A binder for this site on the putative quinol monooxygenase from Undibacterium arcticum has to solve a mixed chemical problem. The surface is largely helical, and its lysines and glutamates lie among alanines and bulkier nonpolar residues, so an antibody must cover greasy patches without stranding the charges beside them. All structures here are computed, and every gain or loss in binding is a prediction that no experiment has checked.

Target sequence: MNKFVLLVEFQVKPDDLTQFMDLVNANAHASVADEPGCLQFDVMQTLDDPCKVVLYEVYASENAFKEHMAMPHTQSFLAAGKPLVSGQKGLPMSRKAAPPIKHG

Starting antibody Fv: VH: EVQLQQSGAELVRAGSSVKMSCKASGYTSAFDQINWVKQRPGQGLEWIGYIYLNDGETKYNEKFKGKTTLTVDKSSSTAYMQLRSLTSEDSAVYFCARADEFGPFFTLAYWGQGTTLTVSS VL: DISMTQGTSSLSARLGDRVTISCRASQDIGKSLNWYQQKPDGTVSLLIYYAKYLESGVPSRFSGSGSGTDYSLTISTLEQEDIATYFCQQGYGFTTTFGGGTKLEIK

Modelled complex:
Amino acid sequence: MNKFVLLVEFQVKPDDLTQFMDLVNANAHASVADEPGCLQFDVMQTLDDPCKVVLYEVYASENAFKEHMAMPHTQSFLAAGKPLVSGQKGLPMSRKAAPPIKHG
Amino acid sequence: EVQLQQSGAELVRAGSSVKMSCKASGYTSAFDQINWVKQRPGQGLEWIGYIYLNDGETKYNEKFKGKTTLTVDKSSSTAYMQLRSLTSEDSAVYFCARADEFGPFFTLAYWGQGTTLTVSS
Amino acid sequence: DISMTQGTSSLSARLGDRVTISCRASQDIGKSLNWYQQKPDGTVSLLIYYAKYLESGVPSRFSGSGSGTDYSLTISTLEQEDIATYFCQQGYGFTTTFGGGTKLEIK
């Protein structure tokens, strides 16, 4: 079965970056901890623009993502984060291959 | 910028069916959820249900199951609402609405202009 | 189903007054509470989302507060353009419910 993957980019207002990172990191941790259908939630910043924040989200299914959108931690993040960003876009994808992750 | 353009006013006879549309334009996401809201003259807002533009998945207010059918044409980003077995109780303005892309679920930031339905005997 | 109760269906106030409109949910909705304004011409606009956040373009005289089951919308200084009907709405979970509305008139 293909996993549902979402790549999300935010352009964060410079003065609000610390606050946004606190919010998105809390949401990322809660999503993995509290949602059986949220398999991975990585928070990244681009190297040349730290105000460009990128999320890599992996869900067991499209329905699992819809459930994520209804969760209290997600609703809180979206509400508090909305005034802190100047732009965003998302790219939903189907994961076609996932070779085993190596562990050190 | 997201815009929702609804079809024009309808005058129909009781007992018949009607189908109205809501076309989404501007930036849209893979999870554009179009909500439908009823308002009878002089009355409040009543949520009917939603449909996702990408896959046609629906959720209905139980009160409107059996009365309404929501569908989509994905290629034109258009949602449709069909009302059947029309009575005078169906005479109302019907709105479509959706959330902002970066906003909480059901935070209906964008509204269509409404479609007025008049059901005659 | 979560029912939403607005305690007053109609309210009259004078220009410049502080106005508060209440809304109660039948259960805890986790601040998933929005406020909408419907102008006399029928136009509906989002004012407040998630109990307290101001939608872009909404005047700062509007504010929202509350948690759990009890929420309110406040207009700090009533203006003529605020003649409208105000609806609360819960967005908890996978369904939504509007309150019955409060029609605001200027005396």
């Amino acid at each position: 079965m293909n996993k549902f993957v979402l790549l999300v980019e935010f352009q964060v207002k410079p003065d609000d970056l610390t606050q946004f990172m606190d919010l998105v990191n809390a949401n990322a941790h809660a999503s993995v901890a509290d949602e059986p259908g949220c398999l991975q939630f990585d928070v990244m910043q681009t190297l040349d623009d730290p105000c460009k924040v990128v999320l890599y989200e992996v869900y067991a299914s499209e329905n699992a993502f819809k459930e994520h959108m209804a969760m209290p931690h997600t609703q809180s993040f979206l509400a508090a984060g909305k005034p802190l960003v100047s732009g965003q876009k998302g790219l939903p994808m189907s994961r076609k291959a996932a070779p085993p992750i190596k562990h050190g | 910028e997201v815009q929702l353009q609804q079809s024009g006013a309808e005058l129909v006879r009781a007992g018949s069916s009607v189908k109205m549309s809501c076309k989404a334009s501007g930036y849209t996401s893979a999870f554009d959820q179009i909500n439908w809201v009823k308002q009878r003259p002089g009355q409040g807002l009543e949520w009917i249900g939603y449909i996702y533009l990408n896959d046609g998945e629906t959720k209905y207010n139980e009160k409107f199951k059996g009365k309404t059918t929501l569908t989509v044409d994905k290629s034109s980003s258009t949602a449709y609402m069909q009302l059947r077995s029309l009575t005078s109780e169906d005479s109302a303005v019907y709105f479509c609405a959706r959330a902002d892309e970066f906003g909480p679920f059901f935070t209906l930031a964008y509204w269509g202009q409404g479609t007025t339905l008049t059901v005659s005997s | 189903d979560i029912s939403m109760t607005q305690g007053t269906s109609s309210l009259s106030a004078r220009l410049g007054d502080r106005v508060t409109i209440s809304c109660r949910a039948s259960q805890d909705i986790g601040k998933s509470l929005n406020w909408y304004q419907q102008k006399p011409d029928g136009t509906v606009s989002l004012l407040i989302y998630y109990a307290k956040y101001l939608e872009s373009g909404v005047p700062s005289r509007f504010s929202g507060s509350g948690s759990g089951t009890d929420y309110s919308l406040t207009i700090s200084t009533l203006e003529q353009e605020d003649i409208a009907t105000y609806f609360c709405q819960q967005g908890y979970g996978f369904t939504t419910t509007f309150g019955g509305g409060t029609k605001l008139e200027i005396k």

The prefixes H: and L: mark the heavy and light chains, and unprefixed residues belong to the target. Numbering runs sequentially along each chain and follows no antibody scheme. Each candidate is compared with the parent sequence, the best design up to that point.

The first candidate combines H:G103→R, L:Y49→N and L:Y50→D, and is predicted to be strongly deleterious. In the parent, H:G103 grazes L78, framework residue L:Y49 lies against A79 and K82, and L:Y50 in CDR-L2 covers Q75, S76 and A79. Small polar side chains would cover this helix less fully than aromatic rings, but the variant cannot be placed reliably, so its contacts are unknown.

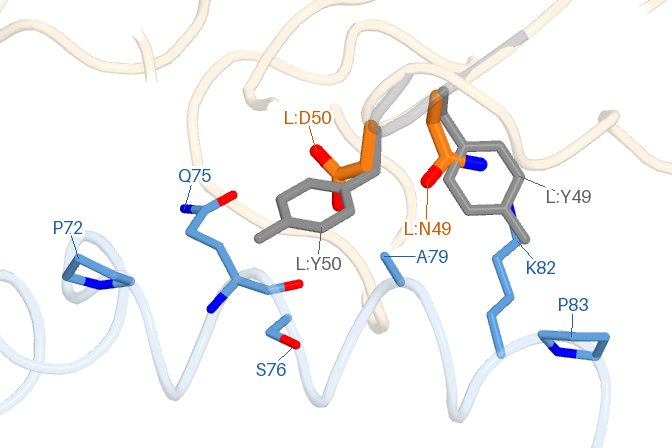
L:Y50→D and L:Y49→N are overlaid on the parent pose near Q75, S76, A79 and K82, with old side chains gray, new ones orange and target residues blue. Here and below, any dashes link polar atoms that lie close in one sampled model; only those that persist from model to model count as bonds in the text.

With H:G103→P, L:Y50→G and L:G93→S, binding is predicted to weaken sharply. Proline restricts the CDR-H3 backbone, glycine removes the ring over Q75, S76 and A79, and serine adds a side chain where CDR-L3 skims A70. Any of these could matter, and no dependable pose emerges to separate them.

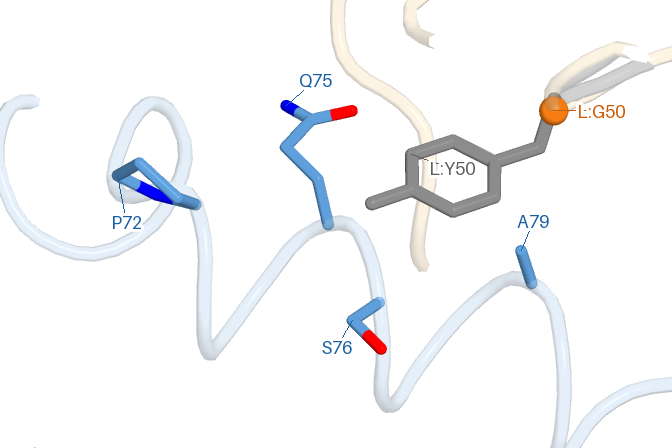
L:Y50→G is overlaid on the parent pose beside Q75, S76 and A79.

A candidate carrying H:F102→E, L:Y53→R and L:G93→M is far less likely to bind, by the model. H:F102 in CDR-H3 normally nestles among F10, F77, L78, G81, K82, V85 and Q88, while L:Y53 covers A79 and A80. The new pose is uncertain, but putting a carboxylate in that mostly nonpolar pocket would plausibly cost much in lost hydration.

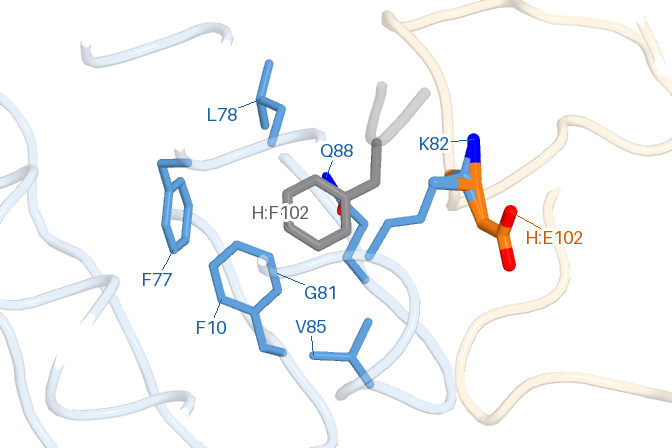
H:F102→E is shown with F10, F77, L78, K82 and V85.

Together, H:E57→G, L:Y53→R and L:F94→R are predicted to be deleterious. Glycine gives up the CDR-H2 salt bridge to K66. L:R94 only brushes E67, whereas phenylalanine rested against E67 and A70. L:R53 still covers A79 and A80. Elsewhere, L:Y50 loses Q75 and the L:G91 backbone gains a hydrogen bond to it, apparently too little compensation.

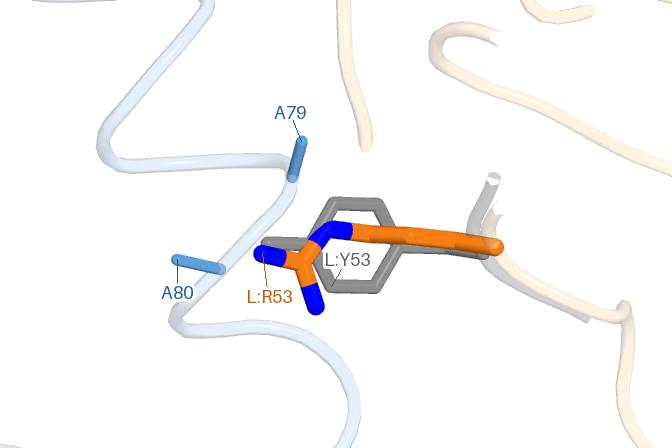
L:Y53→R is shown beside A79 and A80.

The edits H:Y52→H, L:Y49→Q and L:Y53→L are predicted to weaken binding greatly. They replace tyrosines that lie against K66, against A79 and K82, and against A79 and A80, respectively. Broad rings suit both alanine methyl groups and the hydrocarbon stem of lysine, so lost coverage is a reasonable guess, though the model settles on no pose.

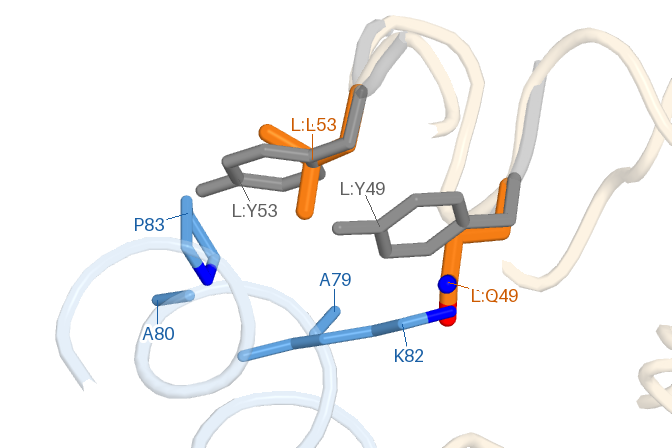
L:Y53→L and L:Y49→Q are overlaid on the parent pose near A79, A80, K82 and P83.

Pairing H:F31→M with L:Y53→N makes the antibody less likely to bind, by the model. H:F31 in CDR-H1 spans F4, E62, F65 and P92; methionine keeps only F65 of these and reaches M69. L:N53 leaves the alanines and merely grazes P83. H:F102 also slips from F10, F77 and L78 toward G90, while H:F105 gains packing with Q75, so the disturbance extends beyond the edited sites.

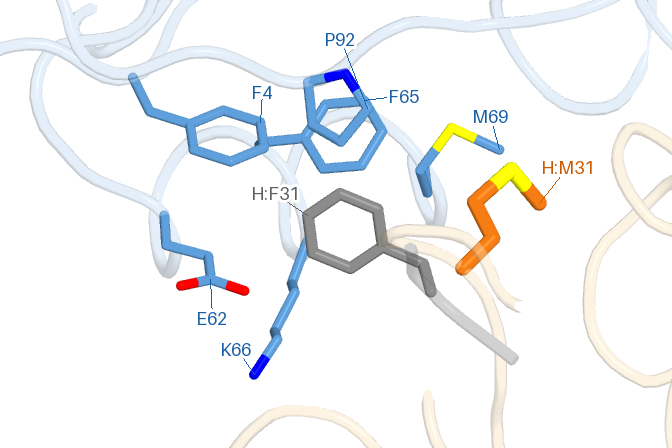
H:F31→M is shown among F4, E62, F65, M69 and P92.

For H:F102→Y, L:Y50→F and L:E55→R, the predicted effect is severely deleterious. The aromatic swaps look mild, although one brings a hydroxyl to the nonpolar pocket and the other removes one near Q75 and S76. Arginine replaces a salt-bridge partner of K82 with a like charge. Repulsion is plausible, but without a trustworthy pose the cause stays open.

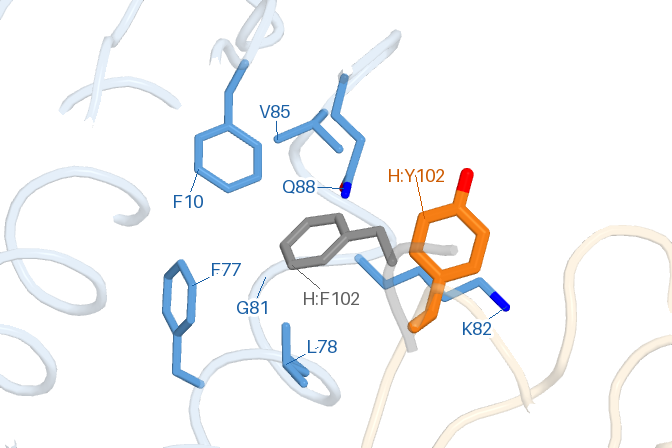
H:F102→Y is overlaid on the parent pose among F10, F77, L78, K82 and V85.

Next come H:F31→L, L:Y53→R and L:G93→N, which are predicted to weaken binding substantially. Leucine retains F65 but loses F4, E62 and P92. L:R53 again covers the alanines, and L:N93 only skims A70 and Q75. Neither methionine nor leucine reproduces the reach of H:F31, which suggests that shape matters here as well as hydrophobicity.

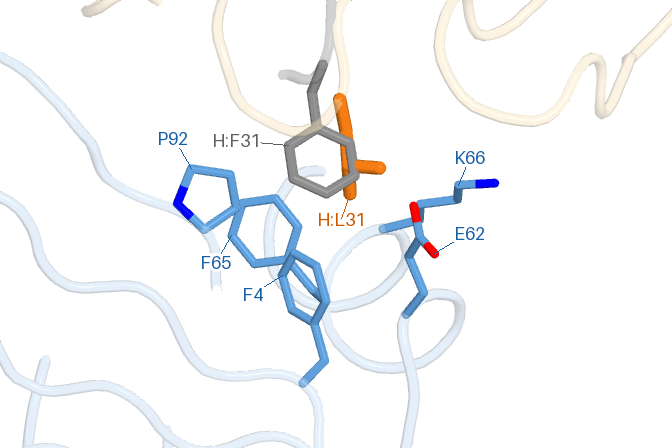
H:F31→L is shown with F4, E62, F65 and P92.

The combination of H:Y27→R, H:F102→I and L:Y50→P is much less likely to bind, by the model. Position H:27 has no lasting target contact before or after. Isoleucine stays in the pocket but loses F77 and Q88, and proline abandons Q75, S76 and A79. The antibody also adopts a different pose, so these changes cannot be read as purely local.

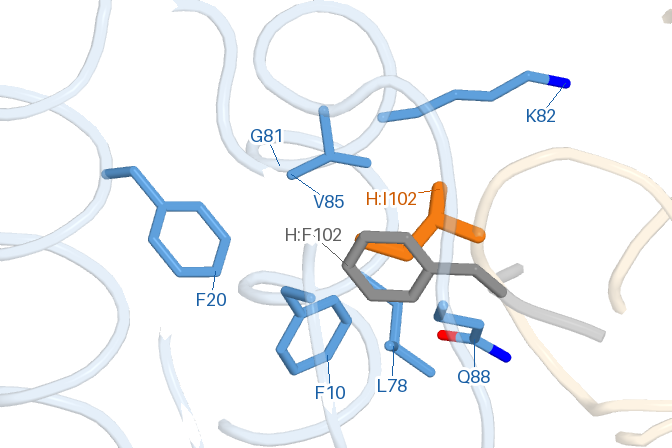
H:F102→I is shown near F10, F20, L78, K82 and V85.

Introducing H:D55→E and L:Y53→N is predicted to be highly deleterious. H:D55 in CDR-H2 forms a salt bridge with K66 while sitting close to the like-charged E62. A longer acid might upset that balance, and asparagine offers the alanines little nonpolar surface. Both ideas remain conjecture, since the variant has no reliable placement.

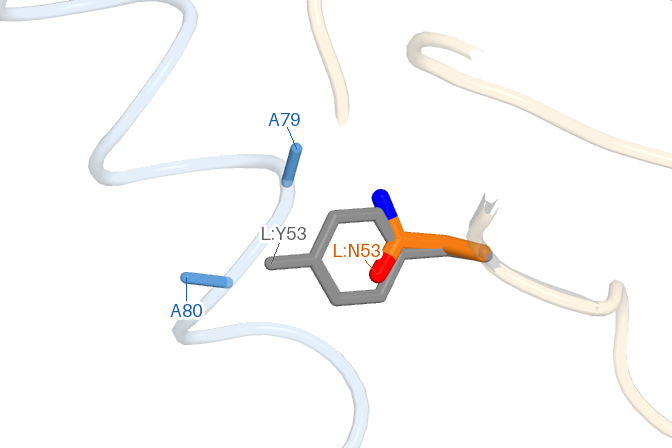
L:Y53→N is overlaid on the parent pose beside A79 and A80.

With H:Y52→F, H:E57→D and H:F105→Y, binding is predicted to strengthen. H:F52 still lies against K66, and H:D57 keeps the salt bridge to it, so that contact needs neither the hydroxyl nor the longer acid. In CDR-H3, position H:105 trades a backbone hydrogen bond to Q75 for packing against M69 and A70. The added nonpolar contact may help, though no edit is tested alone. All three are carried into the new parent sequence.

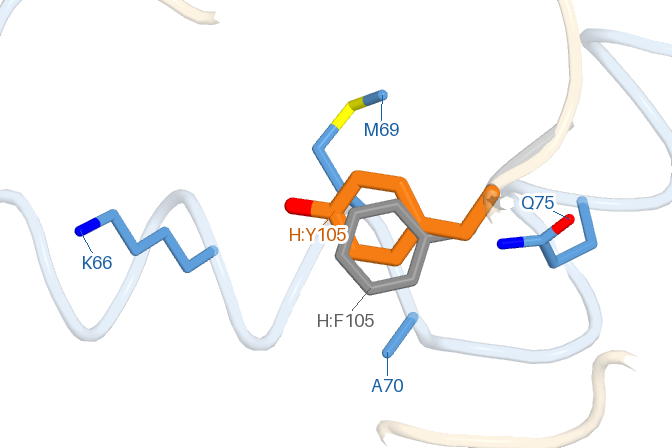
H:F105→Y is shown with K66, M69, A70 and Q75.

On this background, H:D55→W and L:G93→L are predicted to be deleterious. Tryptophan reaches F65 but forfeits the salt bridge to K66, and H:D57 now lies near E62, so acidic crowding persists. L:L93 touches A70 as lightly as glycine did. H:F52 and L:F94 both lose K66, and H:Y105 loses A70. The new aromatic contact seems not to repay these losses, and the parent stays.

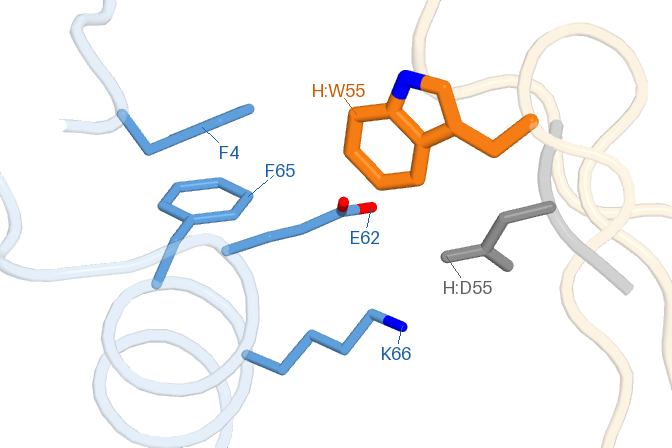
H:D55→W is shown near F4, E62, F65 and K66.

Making H:P104→G and H:Y105→L yields a candidate that is more likely to bind, by the model. Proline lay against L78 and A79, whereas glycine just grazes M69 and L78; leucine keeps M69 but releases A70. H:D100 loses packing with K82, and H:F102 with F77 and G81. In exchange, H:E101 meets Q88, and both L:S32 and the L:G91 backbone hydrogen-bond to Q75. A smaller, more flexible CDR-H3 may let the light chain settle against that glutamine. Both edits join the parent sequence.

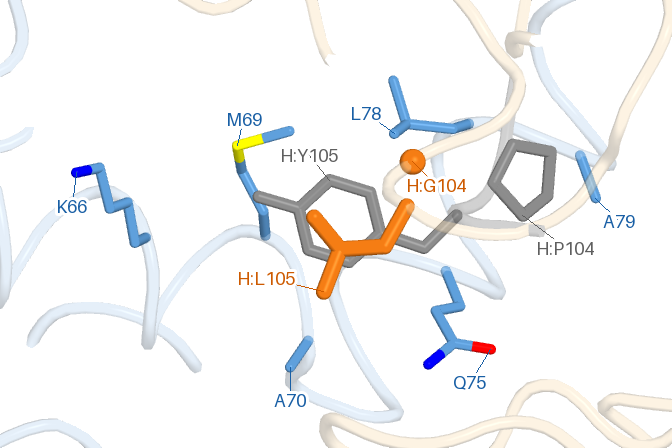
H:Y105→L and H:P104→G are shown near M69, A70, Q75, L78 and A79.

The set H:F52→Y, L:S32→A and L:F94→L is predicted to weaken binding by a wide margin. The restored tyrosine still contacts K66, so its contacts reveal no penalty. Alanine removes the CDR-L1 hydrogen bond to Q75, and leucine only brushes A70, where phenylalanine spanned K66, E67 and A70. These light-chain losses offer the more visible explanation.

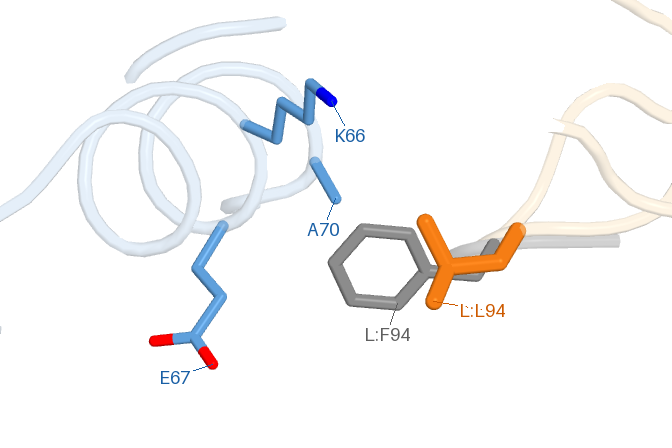
L:F94→L is shown beside K66, E67 and A70.

Combining L:G91→T with L:F94→L is predicted to be deleterious. Threonine keeps the backbone hydrogen bond to Q75 and adds another, while leucine holds A70 but loses K66 and E67. The extra polar contact apparently cannot make up for the missing ring, or carries a cost of its own.

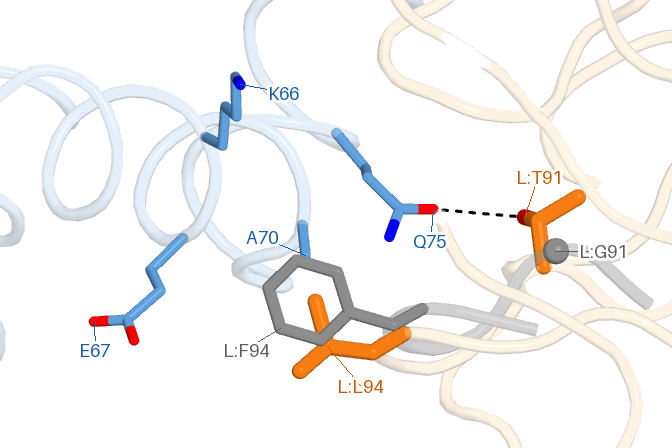
L:F94→L and L:G91→T are shown with K66, E67, A70 and Q75.

An antibody with L:S32→A and L:G91→T is less likely to bind, by the model. Threonine again adds a hydrogen bond to Q75, while alanine loses the one from serine and makes only slight contact. The two bonds may differ in geometry, or threonine may strain the loop; the contacts alone do not explain the decline.

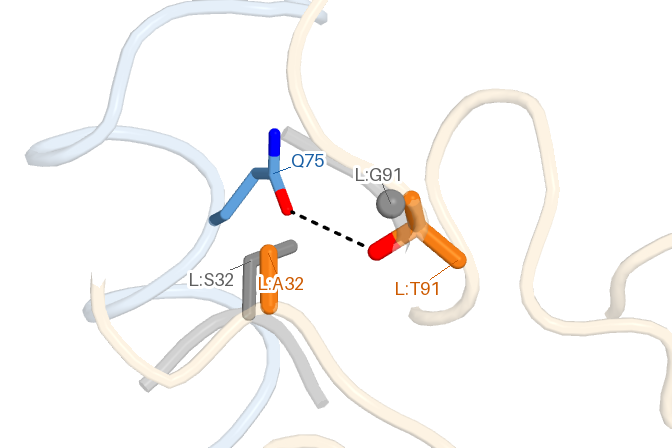
L:G91→T and L:S32→A are shown around Q75.

The best design overall carries H:Y52→F, H:E57→D, H:P104→G and H:F105→L relative to the start. It is predicted to bind more strongly, and its interface is modelled with confidence.

Final sequence: VH: EVQLQQSGAELVRAGSSVKMSCKASGYTSAFDQINWVKQRPGQGLEWIGYIFLNDGDTKYNEKFKGKTTLTVDKSSSTAYMQLRSLTSEDSAVYFCARADEFGGLFTLAYWGQGTTLTVSS VL: DISMTQGTSSLSARLGDRVTISCRASQDIGKSLNWYQQKPDGTVSLLIYYAKYLESGVPSRFSGSGSGTDYSLTISTLEQEDIATYFCQQGYGFTTTFGGGTKLEIK

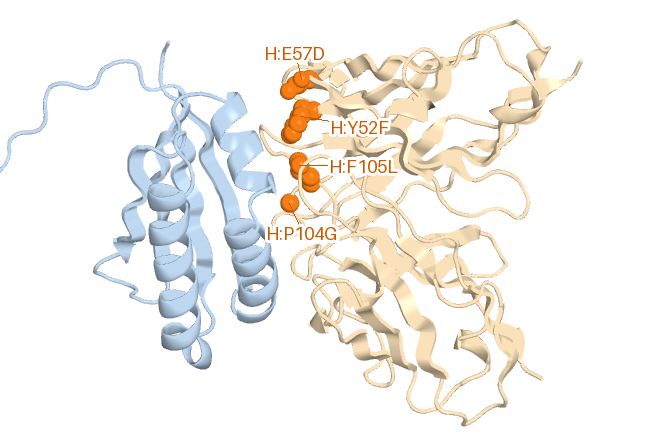
The whole final complex is shown with the target pale blue, the binder pale orange and side chains that differ from the start as orange spheres.

The predictions favor aromatic coverage of this target, with polar partners placed precisely around it. Phenylalanine suits H:102 in the pocket of F10, L78, K82, V85 and Q88, H:31 against F4, E62 and F65, and L:94 across K66, E67 and A70. Tyrosines at L:49, L:50 and L:53 cover the helix around A79. K66 is best served by aspartates at H:55 and H:57 with a ring at H:52, and K82 by H:D100 and L:E55. The favored CDR-H3 pairs H:G104 with H:L105 against M69, leaving Q75 to hydrogen-bond with L:S32 and the L:G91 backbone.

Because the edits come in groups, these preferences are inferences. They argue against replacing the rings at H:31, H:102, L:49, L:50, L:53 or L:94, against removing or reversing the acids facing the lysines, and against adding side chains at H:G103, L:G91 or L:G93.